Side-chain recognition between a minibinder and flavodoxin

The site on flavodoxin posed a problem of mixed chemistry. Its helices and loops presented nonpolar side chains, but the loops also exposed backbone amides and carbonyls, which are costly to remove from water unless they find new hydrogen-bond partners.

The target sequence was: MNTIIIYSSKYGCTKDCANILKNKLSDNVTFVDINNNNNNKIELSKFDKIIIGSSIYVGSVSKKIQVLCNDNVELLNKKQVGIFLCCGFSEQADKYLKSNFPSSLLESANAIGIFGSEARLEKMKFLDKLIMKAVSKGNYDSFRISQDNIDNFLINLNS

The starting binder, of 63 residues, was: NNLTSSERRERRIMRRIRKIIERIDELMEEGSSEDIMREIFRLLRELFRLIREAGAGIFFIIG

Folding the sequences together gives this model.
């Protein structure tokens, strides 16, 4: 079973979640940071499982992830696909899924996961840190990665 | 896609917020002249007004 994990990470949380998935899969896993892919073509047809993950920045998934999904929607609809987001305020994640991914892909995907996030303020650019503090009102207690959601995602993807 | 009017409004506000953030980042790279700082403060006021208007659901991901 050949699996590819393609992810876009801004401050490391999405990358860490992608590594957790990689370490829990027994498959032969190809691991791609789409931001460091240097315009290399990704040949999705080679893979049996395709996992696509992104952080959210002000309601938007990475542009490169959006383009990948839009350009390959027909192939992705025929593969075993998992989609995950790393985001704070996960209650609104369904809206962001609908606004950032083709509807047919969301309907055909074998697993959709909302993994939460960690507030890694020390790694953030100054303006992002200022905005995060304002939006959270300085309260980060609920900003944590959900191991249960990761485990359920893998169960659904592998079924 | 089949977004409600409320969802379309939220998307427009978020797009504006993202554009303001980009503009502030650009200005901060240009320098700290009086004119540049005045424009940054104007954009910051607009940014936080839009964040309040958007309500719950502005997401920042520590990606």
């Amino acid at each position: 079973m050949n699996t590819i994990i393609i992810y876009s990470s801004k401050y490391g949380c999405t990358k860490d979640c992608a590594n957790i998935l990689k370490n829990k899969l027994s498959d032969n896993v190809t691991f791609v940071d789409i931001n460091n892919n240097n315009n290399n073509k990704i040949e999705l047809s080679k893979f049996d499982k395709i996992i696509i993950g992104s952080s959210i920045y002000v309601g938007s998934v990475s542009k490169k992830i959006q383009v990948l999904c839009n350009d390959n929607v027909e192939l992705l609809n025929k593969k075993q696909v998992g989609i995950f987001l790393c985001c704070g305020f996960s209650e609104q994640a369904d809206k962001y899924l609908k606004s950032n991914f083709p509807s047919s892909l969301l309907e055909s995907a074998n697993a959709i996961g909302i993994f939460g996030s960690e507030a890694r303020l020390e790694k953030m650019k100054f303006l992002d840190k200022l905005i995060m503090k304002a939006v959270s009102k300085g309260n980060y207690d609920s900003f944590r990665i959900s191991q249960d959601n990761i485990d359920n995602f893998l169960i659904n993807l592998n079924s | 896609n089949n977004l409600t009017s409320s969802e379309r409004r939220e998307r427009r506000i978020m797009r504006r917020i993202r554009k303001i953030i980009e503009r502030i980042d650009e200005l901060m790279e240009e320098g700290s002249s009086e004119d540049i700082m005045r424009e940054i403060f104007r954009l910051l006021r607009e940014l936080f007004r839009l964040i309040r208007e958007a309500g719950a659901g502005i997401f920042f991901i520590i990606g």

All structures and changes in binding described here were computational predictions, and none was observed experimentally.

Initially, the binder's first helix lay against target residues including Val58, Lys95, Ser99 and Leu127, and its second met Leu130, Ile131 and Ala134. Its C-terminal tail reached in among the target's loops. Each candidate was made from, and compared with, the best design so far, called the parent sequence. All replacements were in the binder.

1. Arg11Ile replaced a first-helix arginine that rested against target Ser99. Predicted binding was stronger, and the candidate became the parent sequence. Isoleucine kept that contact, while binder Glu7 came to lie against target Lys95. A compact, uncharged side chain may have covered this spot at a lower desolvation cost.

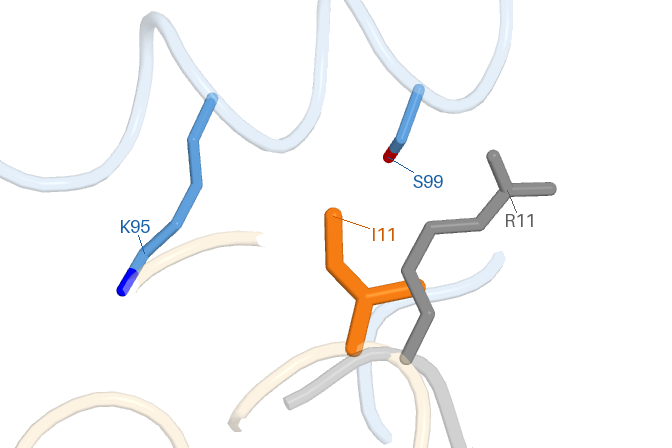
Arg11Ile is shown with target Lys95 and Ser99, the old side chain in gray, the new in orange and target residues in blue. These views use one predicted model apiece and draw its polar contacts as dashes; a bond that most other predictions lack is treated as absent in the text.

2. Phe60Tyr added a hydroxyl to a tail ring that, in the current parent, contacted target Cys87, Gly88, Ser90, Gln92, Ala93 and Tyr96. The candidate was predicted to bind more weakly and was discarded. Tyrosine lay against target Cys87, Phe89 and Tyr96 without hydrogen bonding to them, suggesting that its added polarity went uncompensated.

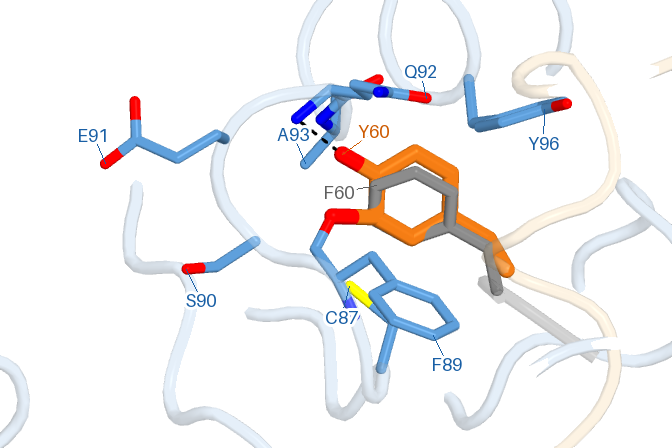
Phe60Tyr is shown with target residues including Cys87, Phe89, Gln92 and Tyr96.

3. Ile61Glu placed a carboxylate in the tail, where isoleucine had touched target Tyr57 and Ile131 and formed a backbone hydrogen bond with Val58. The result was a predicted loss, so the parent stood. The pose shifted, and glutamate hydrogen-bonded to target Tyr96 and the backbone of Gly88 and Phe89. In this setting, those bonds apparently did not repay the desolvation of a charge and the loss of isoleucine's packing.

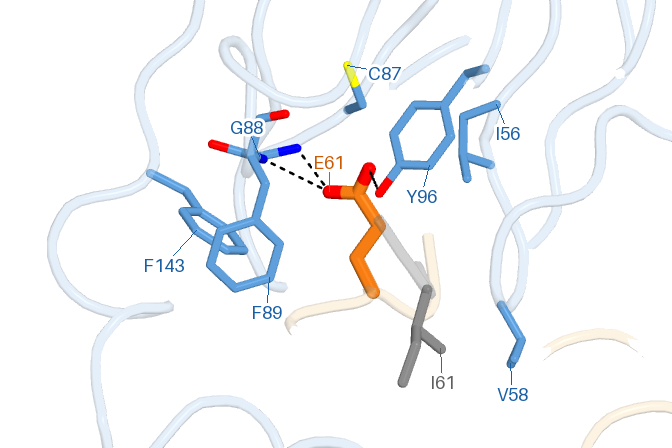
Ile61Glu appears with target residues including Gly88, Phe89 and Tyr96.

4. Asn1His/Ile61Glu/Gly63Asn combined that glutamate with replacements at both termini. Asn1 had grazed target Lys98, Ile61 lay against target Tyr57 and Ile131, and Gly63 only brushed target residues such as Ser55, Ile56 and Ser117. This candidate was superior by the score and became the parent sequence. In a shifted pose, Glu61 again bonded to target Gly88, Phe89 and Tyr96. Asn63 hydrogen-bonded to target Ser117 and, through its backbone, to Ser55 and Ile56, while His1 found no lasting partner. An anchored terminus may have made the glutamate worthwhile, although this comparison could not divide the credit.

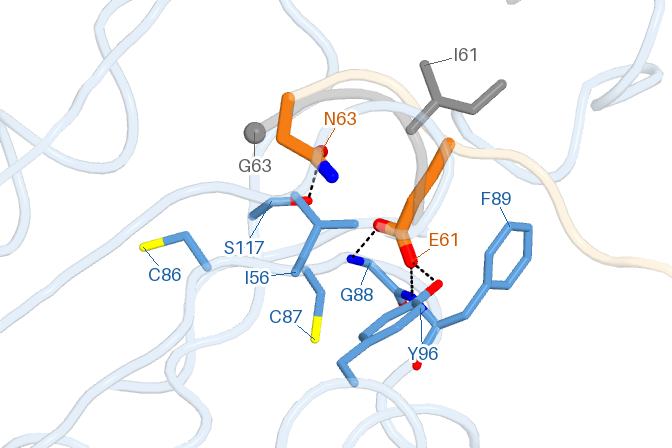
Ile61Glu/Gly63Asn is shown with target residues including Ile56, Gly88, Phe89, Tyr96 and Ser117.

5. Ile17Met lengthened a first-helix side chain touching target Val58. Predicted binding was essentially unchanged, and isoleucine was retained. Methionine met the same valine, though binder Phe60 lost contact with it. Either nonpolar shape seemed adequate.

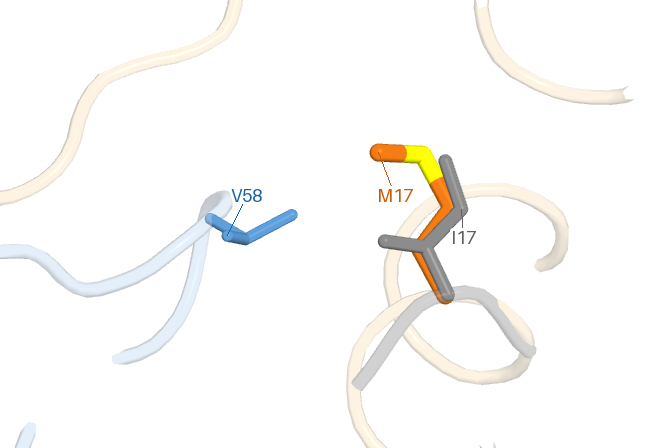
Ile17Met is shown with target Val58.

6. Glu61Ile restored the original isoleucine, removing the carboxylate bonded to target Gly88, Phe89 and Tyr96. A large predicted loss followed, and glutamate stayed. The pose shifted, with isoleucine facing target Tyr57, Asp128, Ile131 and Met132 and the backbone bond to Val58 gone. Set beside candidate 3, this showed that the preference at position 61 depended on the accompanying terminal replacements.

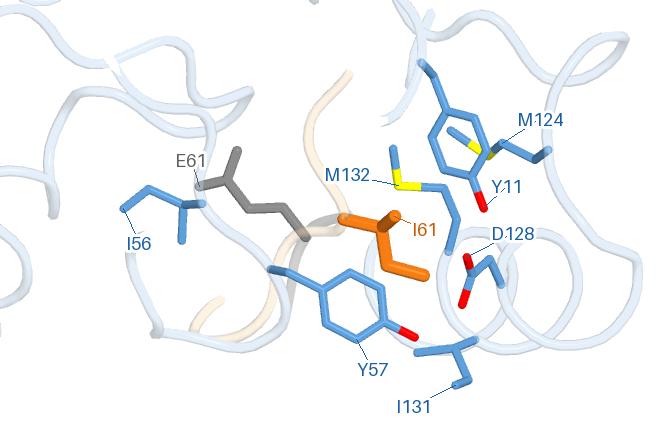
Glu61Ile appears with target residues including Tyr57, Asp128, Ile131 and Met132.

7. Asn63Ile removed the side-chain amide that hydrogen-bonded to target Ser117. The replacement was predicted to diminish binding and was dropped. Isoleucine preserved the backbone bonds and contacted target Ser55, Cys86, Ser117 and Phe143. That packing was probably a poor substitute for the hydrogen bond to serine.

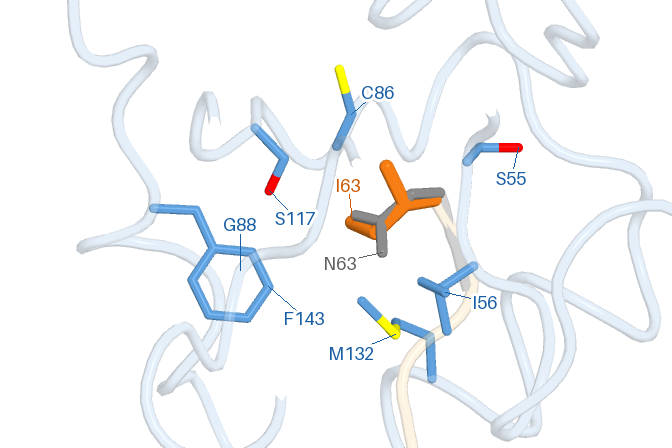
Asn63Ile is drawn with target residues including Ser55, Cys86, Ser117 and Phe143.

8. Phe59Ala removed a tail ring lying against target Phe89 and Gln92. By the score, the candidate was about level with the parent, which was kept. Alanine reached both residues, so the ring appeared to contribute little.

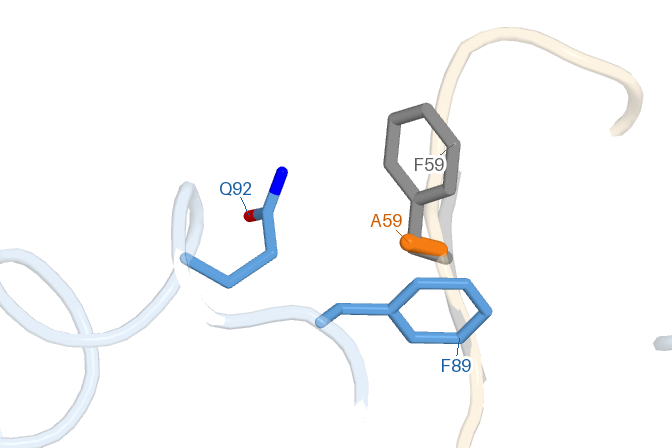
Phe59Ala is shown with target Phe89 and Gln92.

9. Ile11Val shortened the helical side chain resting on target Ser99. Predicted binding hardly moved, and isoleucine remained. Valine only skimmed the serine, suggesting that the earlier gain owed more to removing arginine than to close packing.

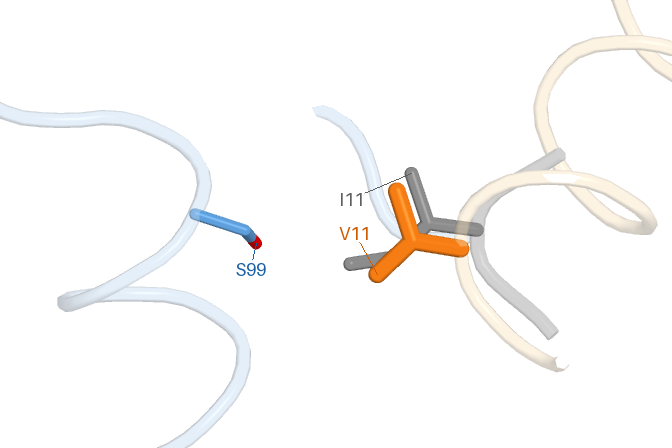
Ile11Val is shown with target Ser99.

10. Glu61Gly deleted the side chain lodged among target Ile56, Cys87, Phe89 and Tyr96. Predicted binding was much weaker, and the parent stood. Glycine made only faint contacts and none of glutamate's hydrogen bonds, while binder Ile51 and Phe60 left target Val135. Lost anchoring and greater flexibility probably both loosened the tail.

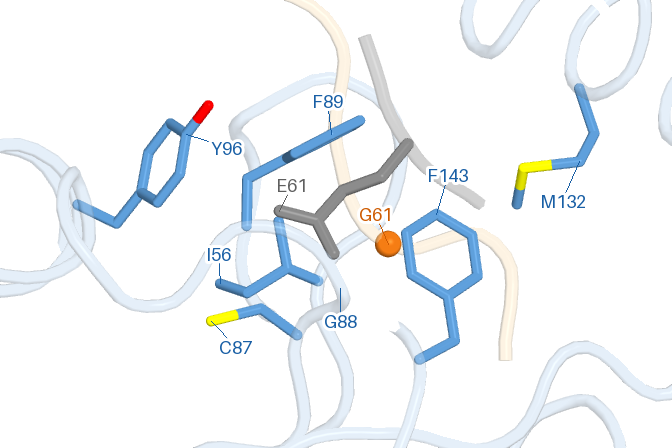
Glu61Gly appears with target residues including Ile56, Cys87, Gly88, Phe89 and Tyr96.

11. Glu7Trp/Ile21Asp/Ile62Met altered the first helix and the tail. Glu7 had touched target Lys95; Ile21, target Tyr57, Leu127 and Ile131; and Ile62, a target patch including Tyr11, Tyr57 and Val58. The candidate was far inferior by the score and was discarded. It could not be placed reliably on the target, so no contacts explained the loss. A charge in Ile21's nonpolar surroundings was a plausible cause, but was not tested alone.

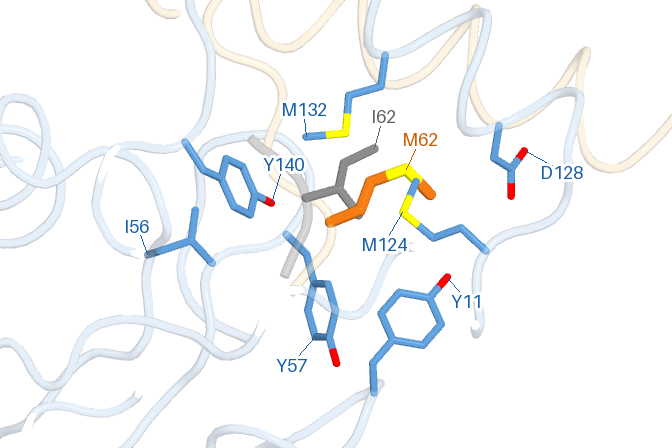
Ile62Met is drawn with target residues including Tyr11, Tyr57, Met124 and Asp128.

12. Arg18Thr/Ile51Met/Asn63Trp changed both helices and the terminus. Arg18 had lain along target Tyr57, Val58 and Ser60, bonding to the Val58 backbone; Ile51 touched target Val135; and Asn63 bonded to target Ser117. The candidate was predicted to bind far more weakly and was not kept. Threonine scarcely reached Val58, methionine had no stable contact, and tryptophan traded the Ser117 bond for broad packing. The missing hydrogen bonds were a likely cause, though the effects could not be separated.

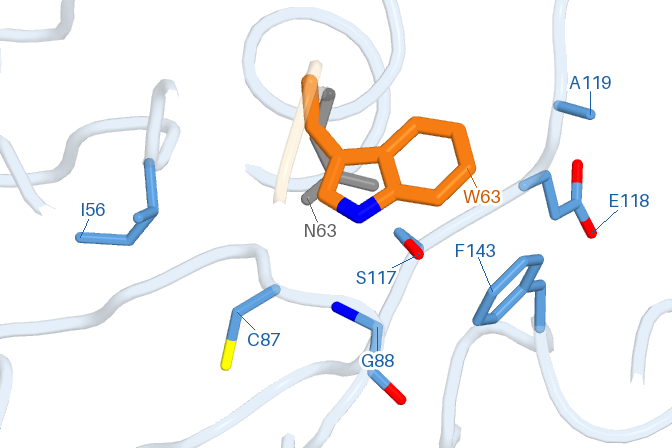
Asn63Trp is shown with target residues including Cys87, Ser117, Glu118 and Phe143.

13. Asp25Lys/Ile51Trp/Glu61Trp reversed a first-helix charge that lightly touched target Lys125 and Leu127, enlarged the residue on target Val135, and replaced the hydrogen-bonded glutamate. The predicted loss was large, leaving the parent in place. In a shifted pose, binder Lys25 approached the like charge of target Lys10, Trp51 lacked a consistent partner, and Trp61 lay against target Ile131 and Val135. Loss of the carboxylate's bonds, perhaps compounded by repulsion, could account for the result.

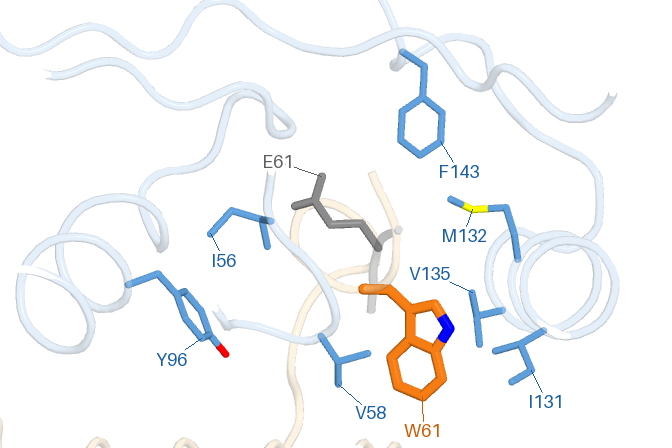
Glu61Trp appears with target residues including Val58, Tyr96, Ile131 and Val135.

14. Ile51Met, now alone, changed the second-helix residue touching target Val135. No appreciable change in binding was predicted, and isoleucine was kept. Methionine maintained the contact, which suggested that the loss in candidate 12 arose from its other replacements or from the combination.

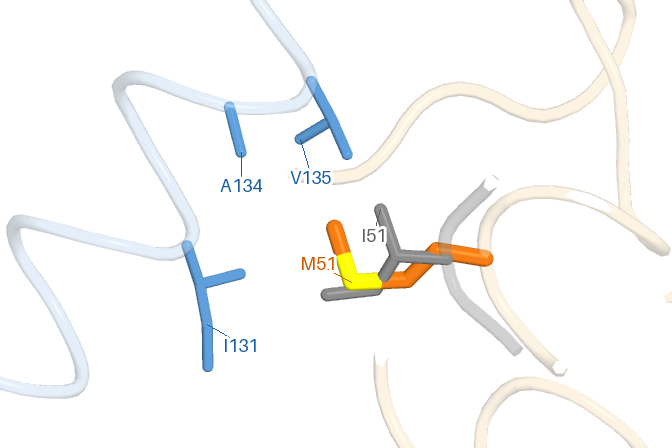
Ile51Met is shown with target Ile131, Ala134 and Val135.

15. Phe59Leu/Phe60Ala/Glu61Tyr rewrote the middle of the tail. Phe59 had contacted target Phe89 and Gln92, Phe60 now touched target Val58 and Val135, and Glu61 bonded to target Gly88, Phe89 and Tyr96. The set was predicted to diminish binding sharply and was rejected. Leucine met target Phe89 and Val135, alanine met Tyr96, and tyrosine lay against Tyr57, Val58 and Ile131. The loss of glutamate's polar contacts again offered a likely explanation, although its neighbors may have contributed.

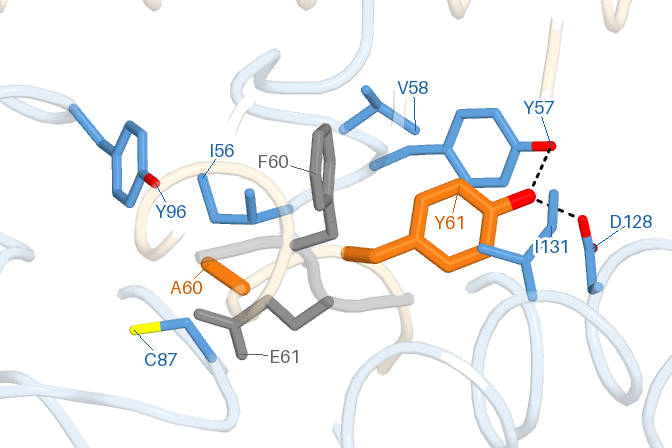
Phe60Ala/Glu61Tyr is drawn with target residues including Tyr57, Val58, Tyr96 and Ile131.

16. Ile51Lys introduced a charge where isoleucine met target Val135. Predicted binding was weaker, so the parent was retained. Lysine still touched the valine, but binder Phe48 lost contact with target Leu130. This nonpolar patch presumably accommodated an ammonium group less readily than isoleucine or methionine.

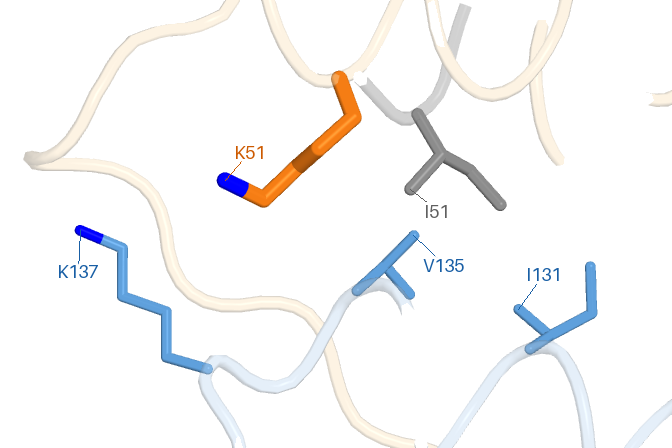
Ile51Lys is shown with target Ile131, Val135 and Lys137.

17. Asn2Gln extended a residue near the N-terminus that only grazed target Lys98. The candidate was comparable by the score and was not adopted. Glutamine made no persistent contact, consistent with a peripheral position.

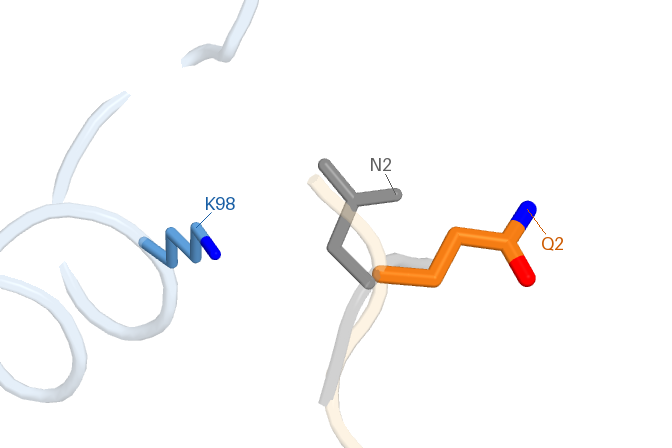
Asn2Gln is shown with target Lys98.

18. Phe60Ile exchanged the ring touching target Val58 and Val135 for a branched aliphatic group. The candidate was predicted to bind more tightly and became the parent sequence. Isoleucine touched the same valines, while binder Ile62 lost target Met124, so the contacts did not explain the gain. The smaller side chain may simply have fitted more easily.

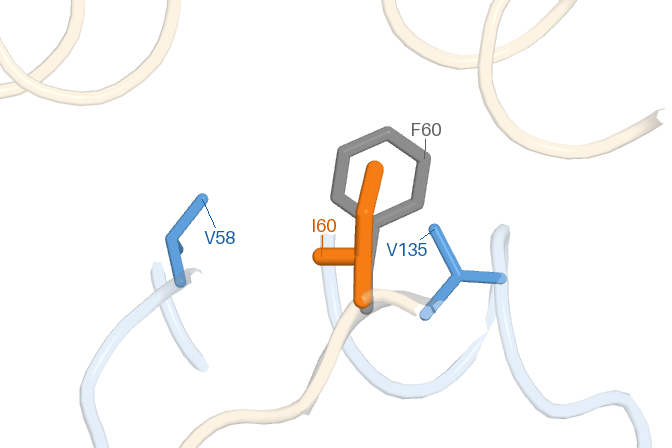
Phe60Ile is shown with target Val58 and Val135.

19. Phe59Tyr/Ile62Ala/Asn63Gly added a hydroxyl beside target Phe89 and Gln92 and trimmed the tail's end. Ile62 had contacted target Tyr11, Tyr57, Val58, Asp128 and Ile131, and Asn63 had bonded to target Ser55, Ile56 and Ser117. Predicted binding was far weaker, and the parent stood. Tyr59 formed a backbone bond with target Val58, Ala62 made only glancing contacts, and Gly63 bonded instead to target Ser9, Gly12 and Cys13. Together, the replacements apparently deprived the tail of both packing and its former anchorage.

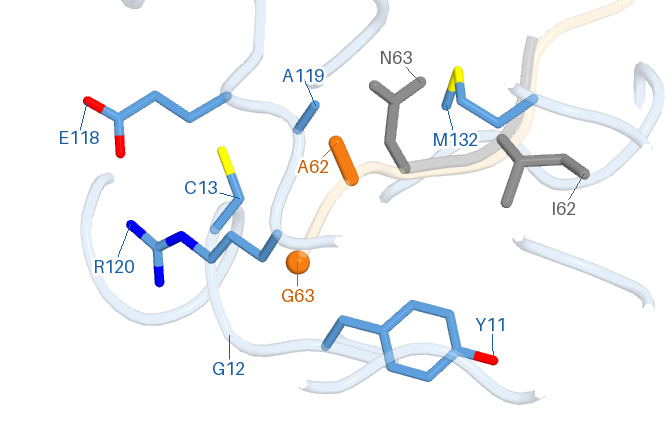
Ile62Ala/Asn63Gly is shown, with the old binder laid onto the new pose, among target residues including Tyr11, Gly12, Cys13 and Met132.

The best design overall was candidate 18, which carried Asn1His/Arg11Ile/Phe60Ile/Ile61Glu/Gly63Asn. Its predicted binding was far stronger than that of the starting design, and its interface was modelled with confidence.

Its sequence was: HNLTSSERREIRIMRRIRKIIERIDELMEEGSSEDIMREIFRLLRELFRLIREAGAGIFIEIN

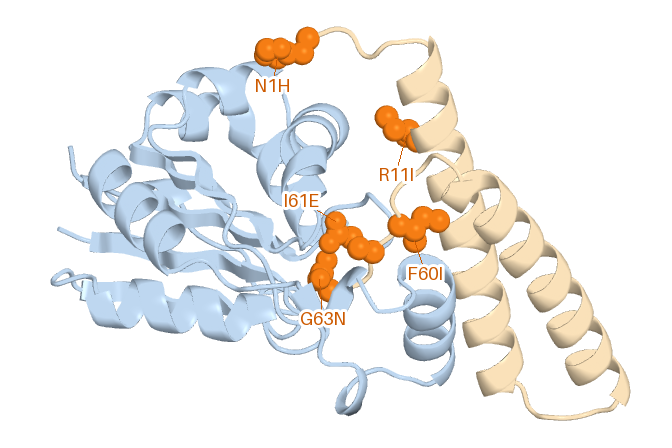
The whole final complex is shown with the target in pale blue, the binder in pale orange and side chains that differ from the start as orange spheres.

Against this target, the predictions favored a tail with alternating nonpolar and polar side chains. Binder Ile60, preferred to phenylalanine, met target Val58 and Val135, while Ile62 covered the target patch around Tyr57. Binder Glu61 bonded to target Tyr96 and the Gly88 and Phe89 backbone, and Asn63 to target Ser117. Glutamate was favored only once His1 and Asn63 accompanied it, after which every candidate lacking it suffered a large predicted loss.

On the binder's helices, the favored design had a small aliphatic residue at 11 and uncharged, nonpolar residues at 17 and 51. It also kept Arg18 bonded to the target's Val58 backbone, and Ile21 and Phe48 against target Ile131, though none of these three was varied alone. Binder positions 2 and 59 tolerated the single replacements tried. The predictions disfavored lysine at 51, tyrosine at 60 in the early pose, and the exchange of the tail's established side-chain hydrogen bonds for either nonpolar bulk or glycine.